# Reading a nanobody interface with a BolA family regulator

The starting design is a 116-residue nanobody that sits against a helix and the neighbouring strands of its target, a BolA family transcriptional regulator from Alphaproteobacteria. All structures and binding outcomes here are computational estimates, and none has been measured.

Target sequence: MGKIAAAIKEKLTIAFNPSQLEVRDESHKHAGHAGHAAHAAEHGSSGESHFHVIIRSEKFDGLSRLAKHRAVMEVLDEEMKLIHAFSLDADC

Starting nanobody: QLQLVESGGGLVQAGGSMRLSCAASGSISGYIMGWHRQAPGKQRELVAAIDDVDTGYDDSVKGRFTISRDNTKNTVYLQMNSLKVEDTAVYYCARDGPRLFYFDYWGQGTQVTVSS

Modelled complex:
């Protein structure tokens, strides 16, 4: 598990105390994208550029789709600066 | 097959206003709708988003742009006020789903050009 994936997992665990958390590095599916090499060079990180996260937490109860996304993004502010793409499956 | 069709773009003087429309061929309820833009030589960026209860804006457009929707027409709007030359871009309407905030459905775009 790369440094960015580990940071995402740690921060989400602390913030949401999830009953389910899966952090998938999907960078290999997008290696041919024009922006992938530029992203890696620009930020000086590994090839970790595309993530899909599945998270289940009671802390999402009553939140809209935008509010769930916002809550996660606020926790991952630093990591979002380092990656190209992020997708999220967040619910109770 | 959901289709999204943008309209309302064109040429406008700096300081002016413009309203974009995005007509969806199916229901937008229960999804995030977003307006994105791509300026020449830049990456596409999210400008504004709306779901059933909330909105969100990029900092560069807060206080100037307003996203709204009309559920009876399956239409999303972007009211753009106090336009700047930097707002010049192709504007795209998009819808997420089923992945949260993952936009799988895109319109063809409408050009907005802001002249000084």
């Amino acid at each position: 598990m790369g440094k960015i994936a580990a940071a995402i997992k740690e921060k989400l665990t602390i913030a949401f105390n999830p009953s389910q958390l899966e952090v998938r590095d999907e960078s290999h599916k997008h290696a041919g994208h024009a922006g992938h090499a530029a992203h890696a060079a620009e930020h000086g990180s590994s090839g970790e550029s595309h993530f899909h996260v599945i998270i289940r937490s009671e802390k999402f109860d009553g939140l809209s789709r935008l509010a769930k996304h916002r809550a996660v993004m606020e926790v991952l502010d630093e990591e979002m600066k380092l990656i190209h793409a992020f997708s999220l499956d967040a619910d109770c | 097959q959901l289709q999204l069709v943008e309209s309302g773009g064109g040429l406008v003087q700096a300081g002016g206003s413009m309203r974009l429309s995005c007509a969806a061929s199916g229901s937008i309820s229960g999804y995030i709708m977003g307006w994105h833009r791509q300026a020449p030589g830049k990456q596409r960026e999210l400008v504004a988003a709306i779901d059933d209860v909330d909105t969100g804006y990029d900092d560069s457009v807060k206080g100037r742009f307003t996203i709204s929707r009309d559920n009876t027409k399956n239409t999303v709007y972007l009211q753009m006020n106090s336009l700047k030359v930097e707002d010049t871009a192709v504007y795209y309407c998009a819808r997420d789903g089923p992945r949260l905030f993952y936009f799988d459905y895109w319109g063809q775009g409408t050009q907005v050009t802001v002249s000084s």

Numbering runs sequentially along each chain, without an antibody scheme. In the binder's CDR2, D51 hydrogen-bonds to target S64 and to the backbone of target R65 and L66, where the helix begins. I32 in CDR1 rests against the same R65 and L66. In CDR3, D96 forms a salt bridge with target R65, while L100 lies between helix and strand, pairing its backbone with that of target L88.

Each trial mutates the incumbent, the best design so far, and is judged against it.

## Trial 1: D51->N/G97->E

Is D51->N/G97->E predicted to enhance affinity, reduce it or leave it alone? To reduce it, so the starting design stays.

The variant cannot be placed reliably on the target. Asparagine removes a negative charge of the kind that suits a helix's first turn, while glutamate adds bulk where binder G97 grazes target R65. Either could be responsible.

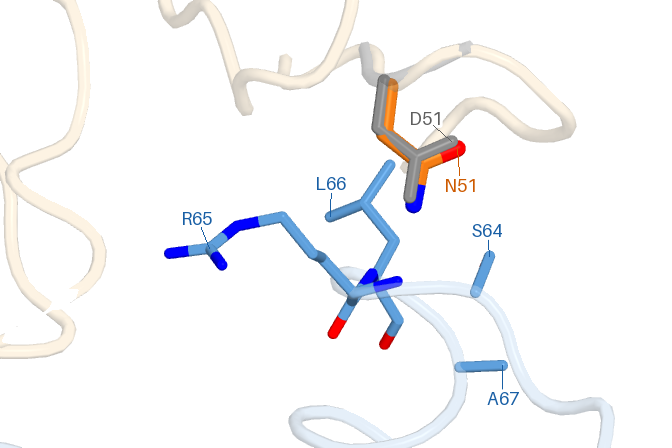
D51->N is overlaid on the earlier pose, with the old side chain gray, the new one orange and target S64, R65, L66 and A67 blue. In every panel, a dashed line is a polar contact in that particular model; the text goes by what most predictions agree on, which may be fewer bonds.

## Trial 2: D51->R/Y102->V

Does D51->R/Y102->V weaken or strengthen predicted binding? It weakens it, and neither mutation is kept.

No dependable pose emerges. Arginine puts a long, positive side chain near target R65, plausibly disrupting the aspartate's hydrogen bonds. Valine also removes the ring lying against target S87, so the cause remains uncertain.

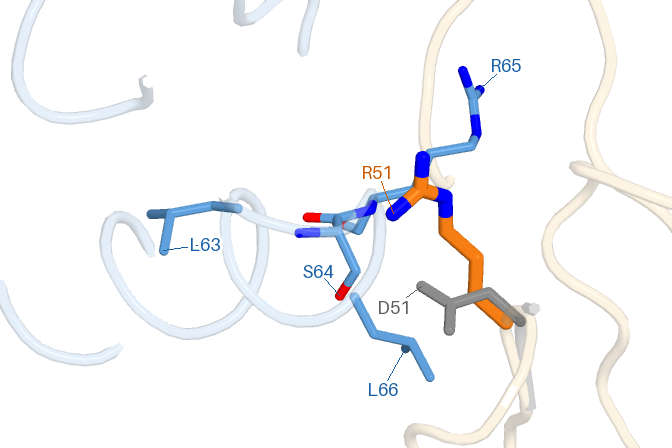
D51->R is overlaid on the earlier pose beside target L63, S64, R65 and L66.

## Trial 3: I50->Y/V53->Y

How does I50->Y/V53->Y affect the modelled bound state? It destabilises it, and the incumbent stands.

Beforehand, binder I50 only brushes target L66, and binder V53 leans on target S64. Two aromatic rings may crowd CDR2, but the variant's placement is too uncertain to tell.

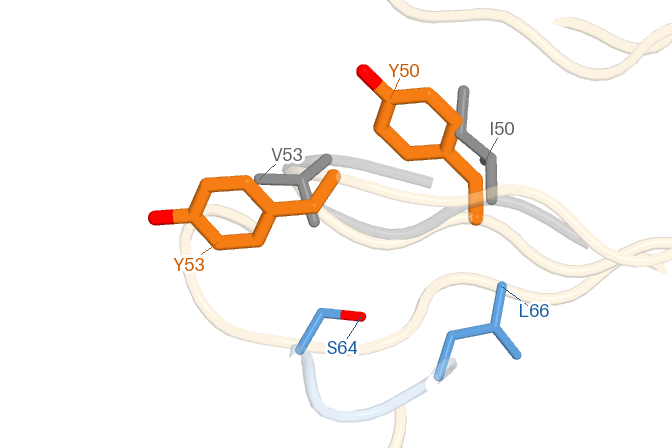
I50->Y/V53->Y is shown with target S64 and L66.

## Trial 4: L100->P

Is binding expected to be tighter or looser after L100->P? Looser, so leucine stays.

L100 contacts target R65, K68, H69 and L88, whereas the variant finds no convincing pose. Proline has less reach, restricts the loop and lacks an amide hydrogen, so it could spoil both the packing and the backbone pairing with target L88.

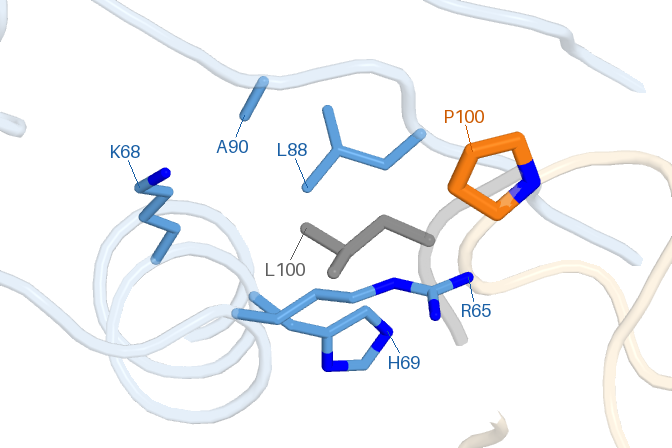
L100->P is shown among target R65, K68, H69, L88 and A90.

## Trial 5: L100->I/Y102->N

What is the effect of L100->I/Y102->N on binding? Favourable: predicted binding improves, and both mutations enter the incumbent.

In this model, I100 lies against target H52 and D89, giving up leucine's helix contacts and backbone bond. N102 meets target S87 as tyrosine does. At target L66, binder A49 gains contact and binder F101 loses it. These exchanges do not clearly explain the gain, and this trial cannot divide the credit.

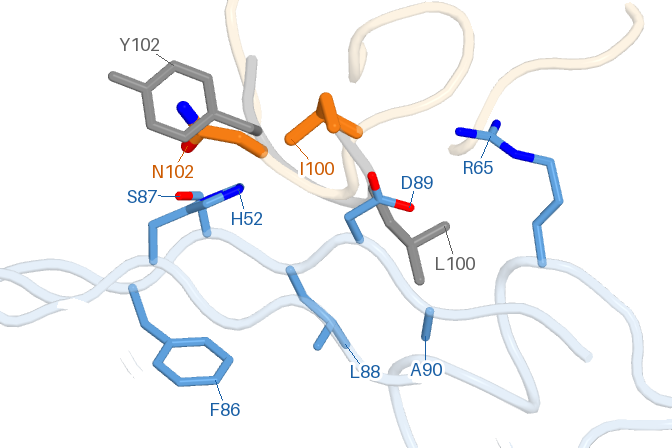
L100->I/Y102->N is shown with target H52, R65 and F86 through A90.

## Trial 6: G56->M

Is G56->M affinity-enhancing, affinity-reducing or neutral? Strongly enhancing in the prediction, and it is carried forward.

Glycine scarcely reaches target L66 and R70, whereas methionine settles against L66. Its flexible, nonpolar side chain probably helps by covering that leucine. CDR3 also adjusts: the backbone of P98 bonds to target R65, and R99 bonds to target H52, although it nears the like-charged target R24. Binder I100 leaves target D89.

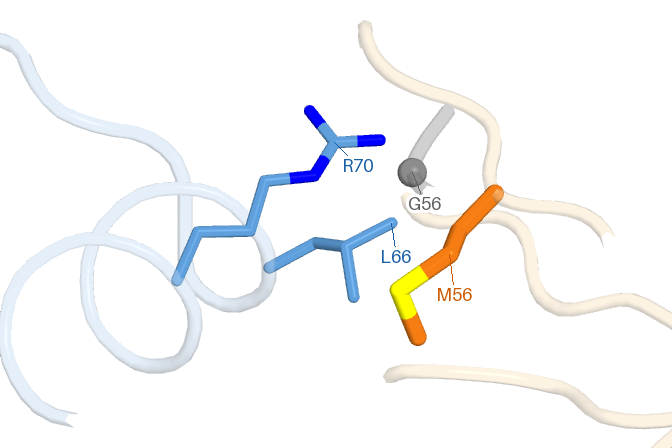
G56->M is shown beside target L66 and R70.

## Trial 7: P98->K

Does P98->K strengthen or weaken binding? It is predicted to weaken it, so proline stays.

Lysine keeps the backbone hydrogen bond to target R65, but neighbouring binder R99 loses its salt bridge with target E26 and its bond to target H52. New packing by binder M56 and I100 does not compensate. Proline's rigidity may help hold the loop in shape.

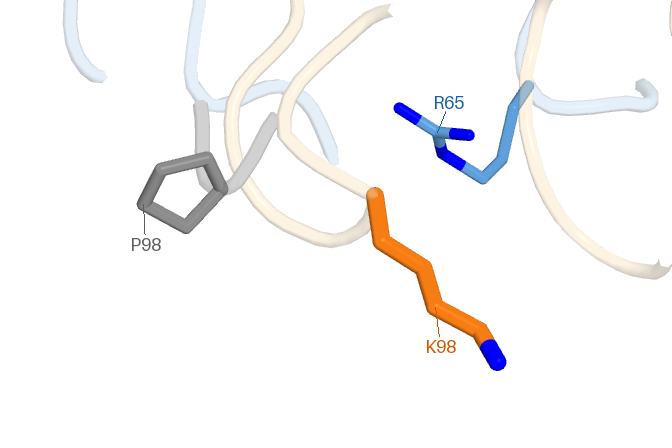
P98->K is shown near target R65, with the old binder overlaid on the new pose.

## Trial 8: I32->T

What does I32->T do to the bound state? The modelled complex is greatly destabilised, and the mutation is dropped.

Isoleucine presses against target R65 and L66, which the smaller, more polar threonine hardly reaches. Binder P98 and R99 also lose hydrogen bonds. Nonpolar bulk here appears both to cover the helix and to support CDR3.

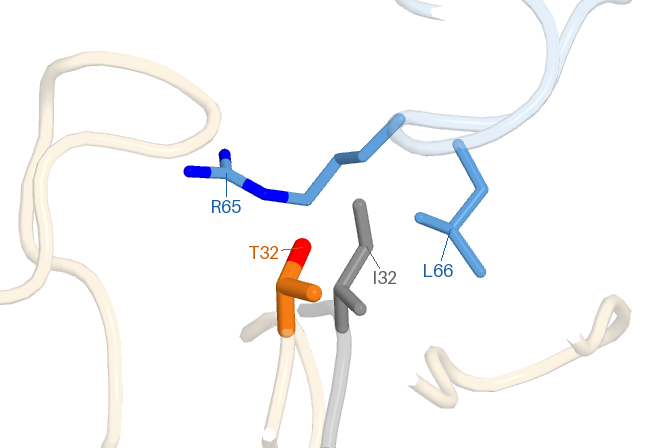
I32->T is shown with target R65 and L66.

## Trial 9: R99->Y

Tighter or looser binding after R99->Y? Tighter, by prediction, and Y99 joins the incumbent.

Arginine forms a salt bridge with target E26 and hydrogen bonds with target H52 and S87, but sits near the positive target R24 and K29. Tyrosine instead lies across target H52, S87, L88 and D89, while binder M56 gains contact with target R70. Broader packing and relief from repulsion plausibly outweigh the lost polar bonds.

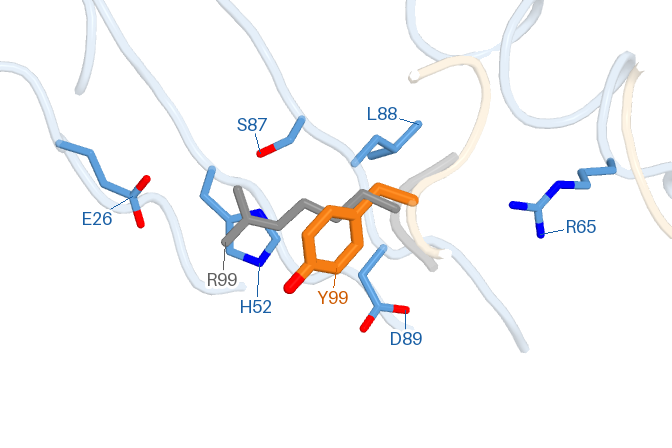
R99->Y is shown with target E26, H52, R65, S87, L88 and D89.

## Trial 10: D51->Y/N102->S

How does binding respond to D51->Y/N102->S? Unfavourably: computed binding suffers, and the pair is set aside.

Y51 touches target S64, R65 and L66 without aspartate's hydrogen bonds, while S102 retains contact with target S87. Other contacts shift, including a new salt bridge from binder D54 to target R70. The missing hydrogen bonds are a likely cost, though serine's share is unknown.

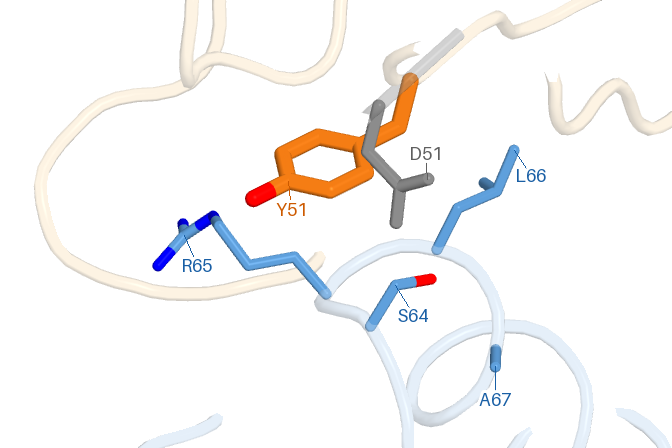
D51->Y is shown beside target S64, R65, L66 and A67.

## Trial 11: G97->F

Does G97->F raise, lower or preserve affinity? It sharply lowers predicted affinity, so glycine stays.

G97 makes only glancing contact with target R65, yet the variant has no trustworthy pose. The loop may need glycine's small size or its unusual backbone freedom.

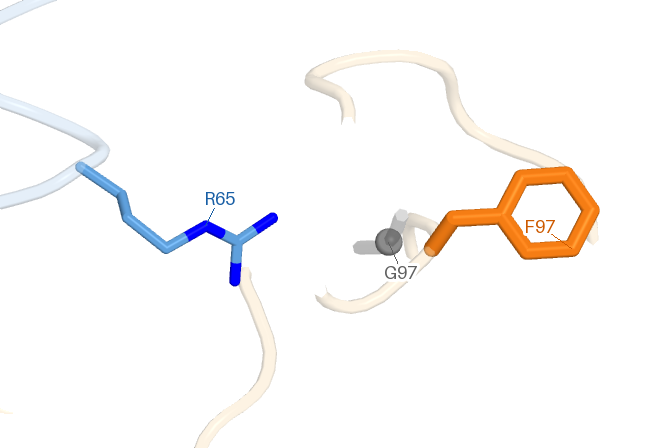
G97->F is shown near target R65.

## Trial 12: V53->D

Does V53->D weaken or strengthen binding? Neither; predicted binding is about steady, and the incumbent keeps valine.

By now V53 only skims target S64, and aspartate does the same. This marginal position seems to tolerate a small side chain, whether nonpolar or charged.

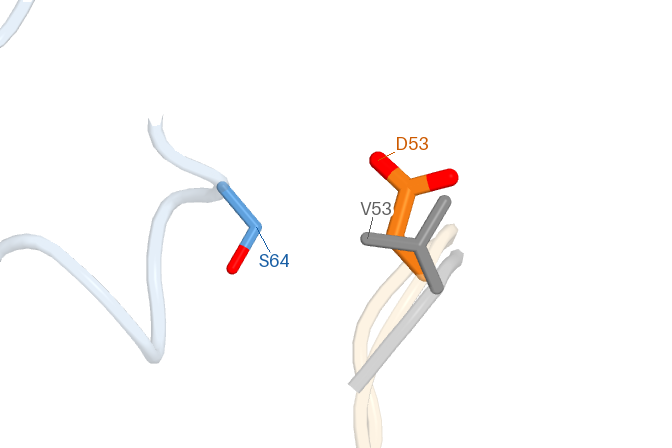
V53->D is shown beside target S64.

## Trial 13: Y99->R/I100->R

What is the impact of Y99->R/I100->R on the bound state? It is heavily destabilised in the model, and neither mutation is kept.

In the incumbent, I100 now nestles among target R65, K68, H69 and A90 and pairs its backbone with target L88. R100 trades all this for contact with target D89, and R99 makes no lasting contact in place of tyrosine's. Positive charge probably fits poorly beside this basic helix.

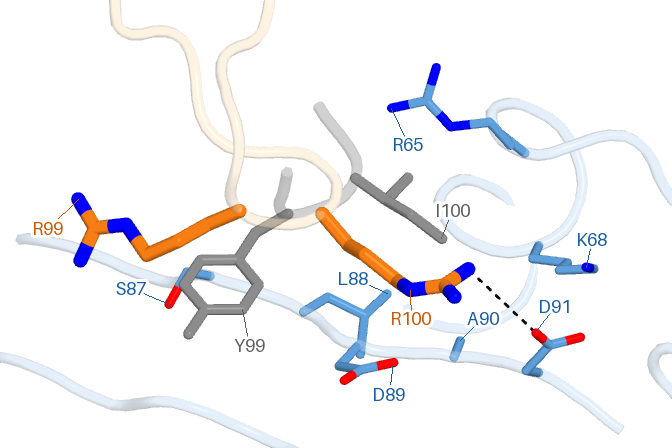
Y99->R/I100->R is shown with target R65, K68 and S87 through D91.

## Trial 14: G97->D/N102->Q

Is modelled binding tighter or looser with G97->D/N102->Q? Much looser, so the incumbent stands.

D97 gains a backbone hydrogen bond to target R65, and Q102 still meets target S87. However, binder D51 loses its bond to the backbone of target R65, and binder Y99 leaves target H52 and S87. Either mutation could be distorting CDR3.

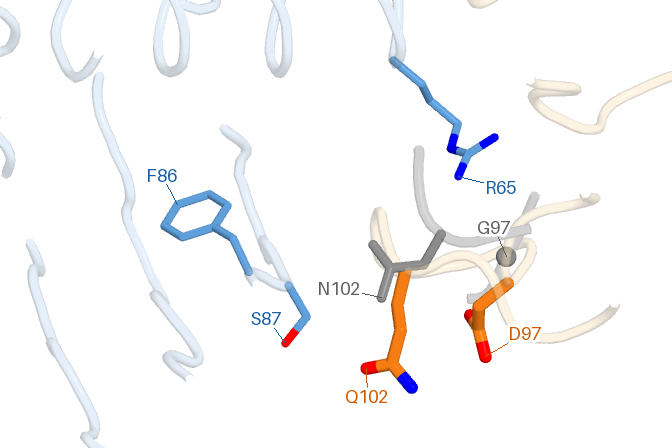
G97->D/N102->Q is shown with target R65, F86 and S87.

## Trial 15: I32->W

What effect does I32->W have on binding? A very unfavourable one: predicted binding falls steeply, and isoleucine stays.

Isoleucine's fit against target R65 and L66 gives way to an unresolved pose. Tryptophan is probably too large. Together with the threonine result, this suggests a space suited to a medium, nonpolar side chain.

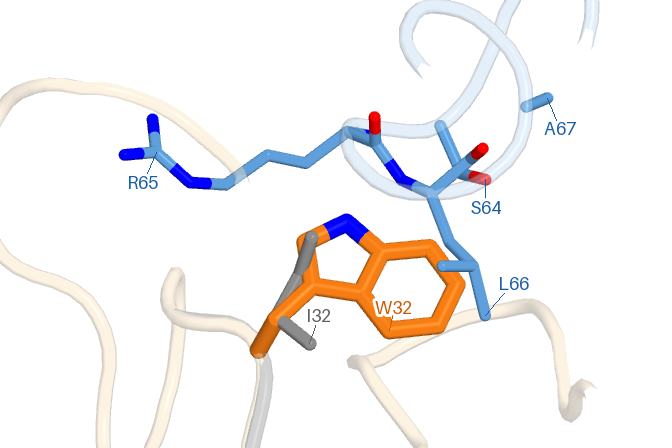
I32->W is overlaid on the earlier pose beside target S64, R65, L66 and A67.

## Trial 16: Y31->I

Would you class Y31->I as enhancing, reducing or neutral for affinity? Strongly reducing, as computed, and it is discarded.

Tyrosine only grazes target R65, and isoleucine has no consistent target contact, so direct contacts explain little. Binder D51 loses its bond to target R65, and binder D54 and I100 lose packing on the helix. Y31 may support the loops indirectly.

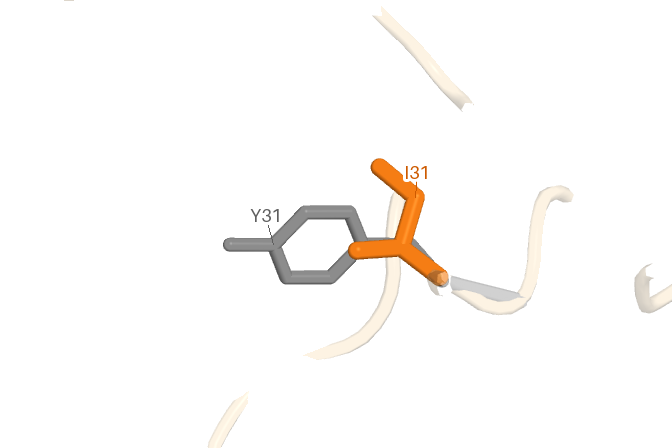
Y31->I is shown with the old binder overlaid on the new pose and no target residue near enough to draw.

## Trial 17: N102->Y

Is binding strengthened or weakened by N102->Y? Weakened, in the prediction, so asparagine stays.

Both side chains touch target S87, and the contacts do not explain the difference. Because this restores the starting residue alone, it does show that asparagine is favoured over tyrosine in the current design.

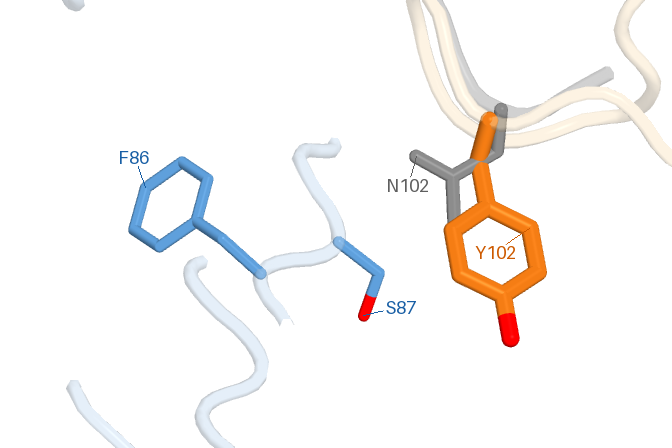
N102->Y is shown beside target F86 and S87.

## Trial 18: I100->R

How does the bound state fare with I100->R? It is predicted to be far less stable, and isoleucine is retained.

Arginine touches target H52, abandoning isoleucine's place between helix and strand. Binder F101 takes over the backbone pairing with target L88, while binder D51 and P98 lose bonds to target R65. R100 is thus costly even with Y99 present, plausibly because target R65 and K68 repel it.

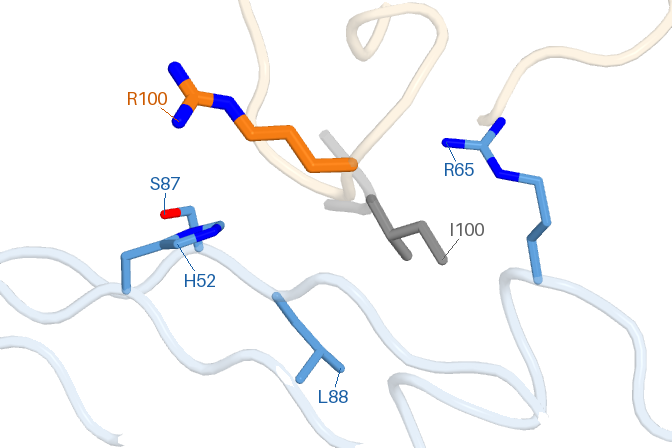
I100->R is shown with target H52, R65, S87 and L88, the old binder overlaid on the new pose.

## Trial 19: N102->I

Tighter or looser binding after N102->I? Far looser, by prediction, and the incumbent is unchanged.

Contact with target S87 persists, while binder Y99 slips off target L88 and binder G97 gains a backbone bond to target R65. These shifts hardly explain so large a loss. Asparagine may favour a loop shape that isoleucine and tyrosine support less well.

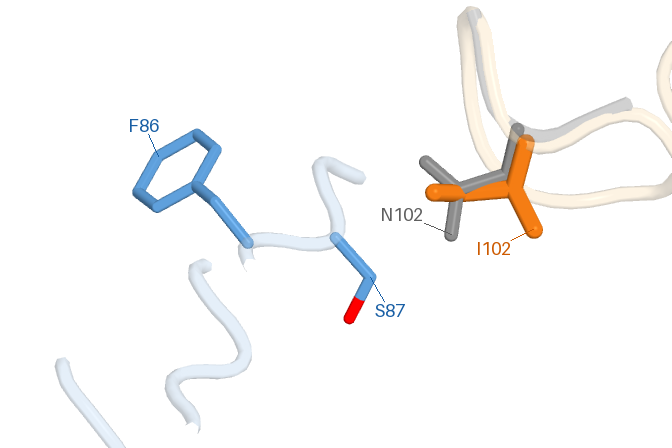
N102->I is shown beside target F86 and S87.

## The final design: G56->M/R99->Y/L100->I/Y102->N

The best design is the incumbent from trial 9. Its predicted binding is far better than the starting design's, and its interface is modelled with confidence.

Final nanobody: QLQLVESGGGLVQAGGSMRLSCAASGSISGYIMGWHRQAPGKQRELVAAIDDVDTMYDDSVKGRFTISRDNTKNTVYLQMNSLKVEDTAVYYCARDGPYIFNFDYWGQGTQVTVSS

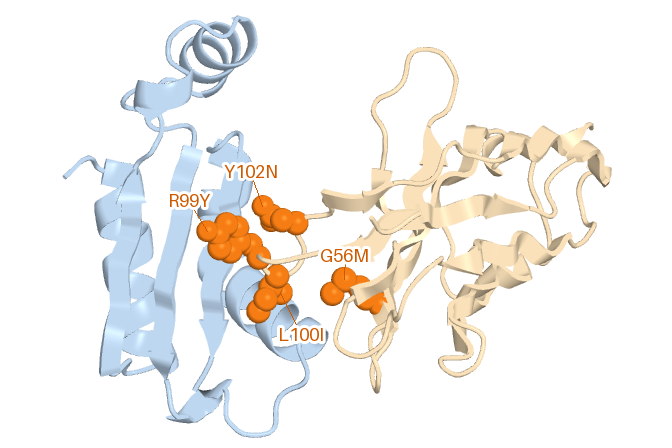
The whole final complex shows the target in pale blue and the binder in pale orange, with side chains that differ from the start as orange spheres.

## What this target wants from a binder

At the target's helix, the predictions favour acidic anchors surrounded by nonpolar packing. Binder D51 bonds to target S64 and the first turn's backbone, though it is only ever mutated alongside another residue. Binder D54 also bonds to target S64, and binder D96 pairs with target R65, both untested by mutation. Binder I32, A49, M56 and F101 cover target L66, with the clearest support for medium-sized isoleucine at 32 and methionine over glycine at 56.

Along the target's strands, they favour aromatic tyrosine over arginine at binder position 99, and an aliphatic residue at 100 whose backbone can pair with target L88. Isoleucine's advantage over leucine there is never isolated. At binder position 102, small, polar asparagine does better than tyrosine or isoleucine.

The predictions argue against arginine or proline at binder position 100, threonine or tryptophan at 32 and, less certainly, any replacement of D51. They also favour keeping binder Y31 and G97: a residue that scarcely meets the target can still be costly to replace.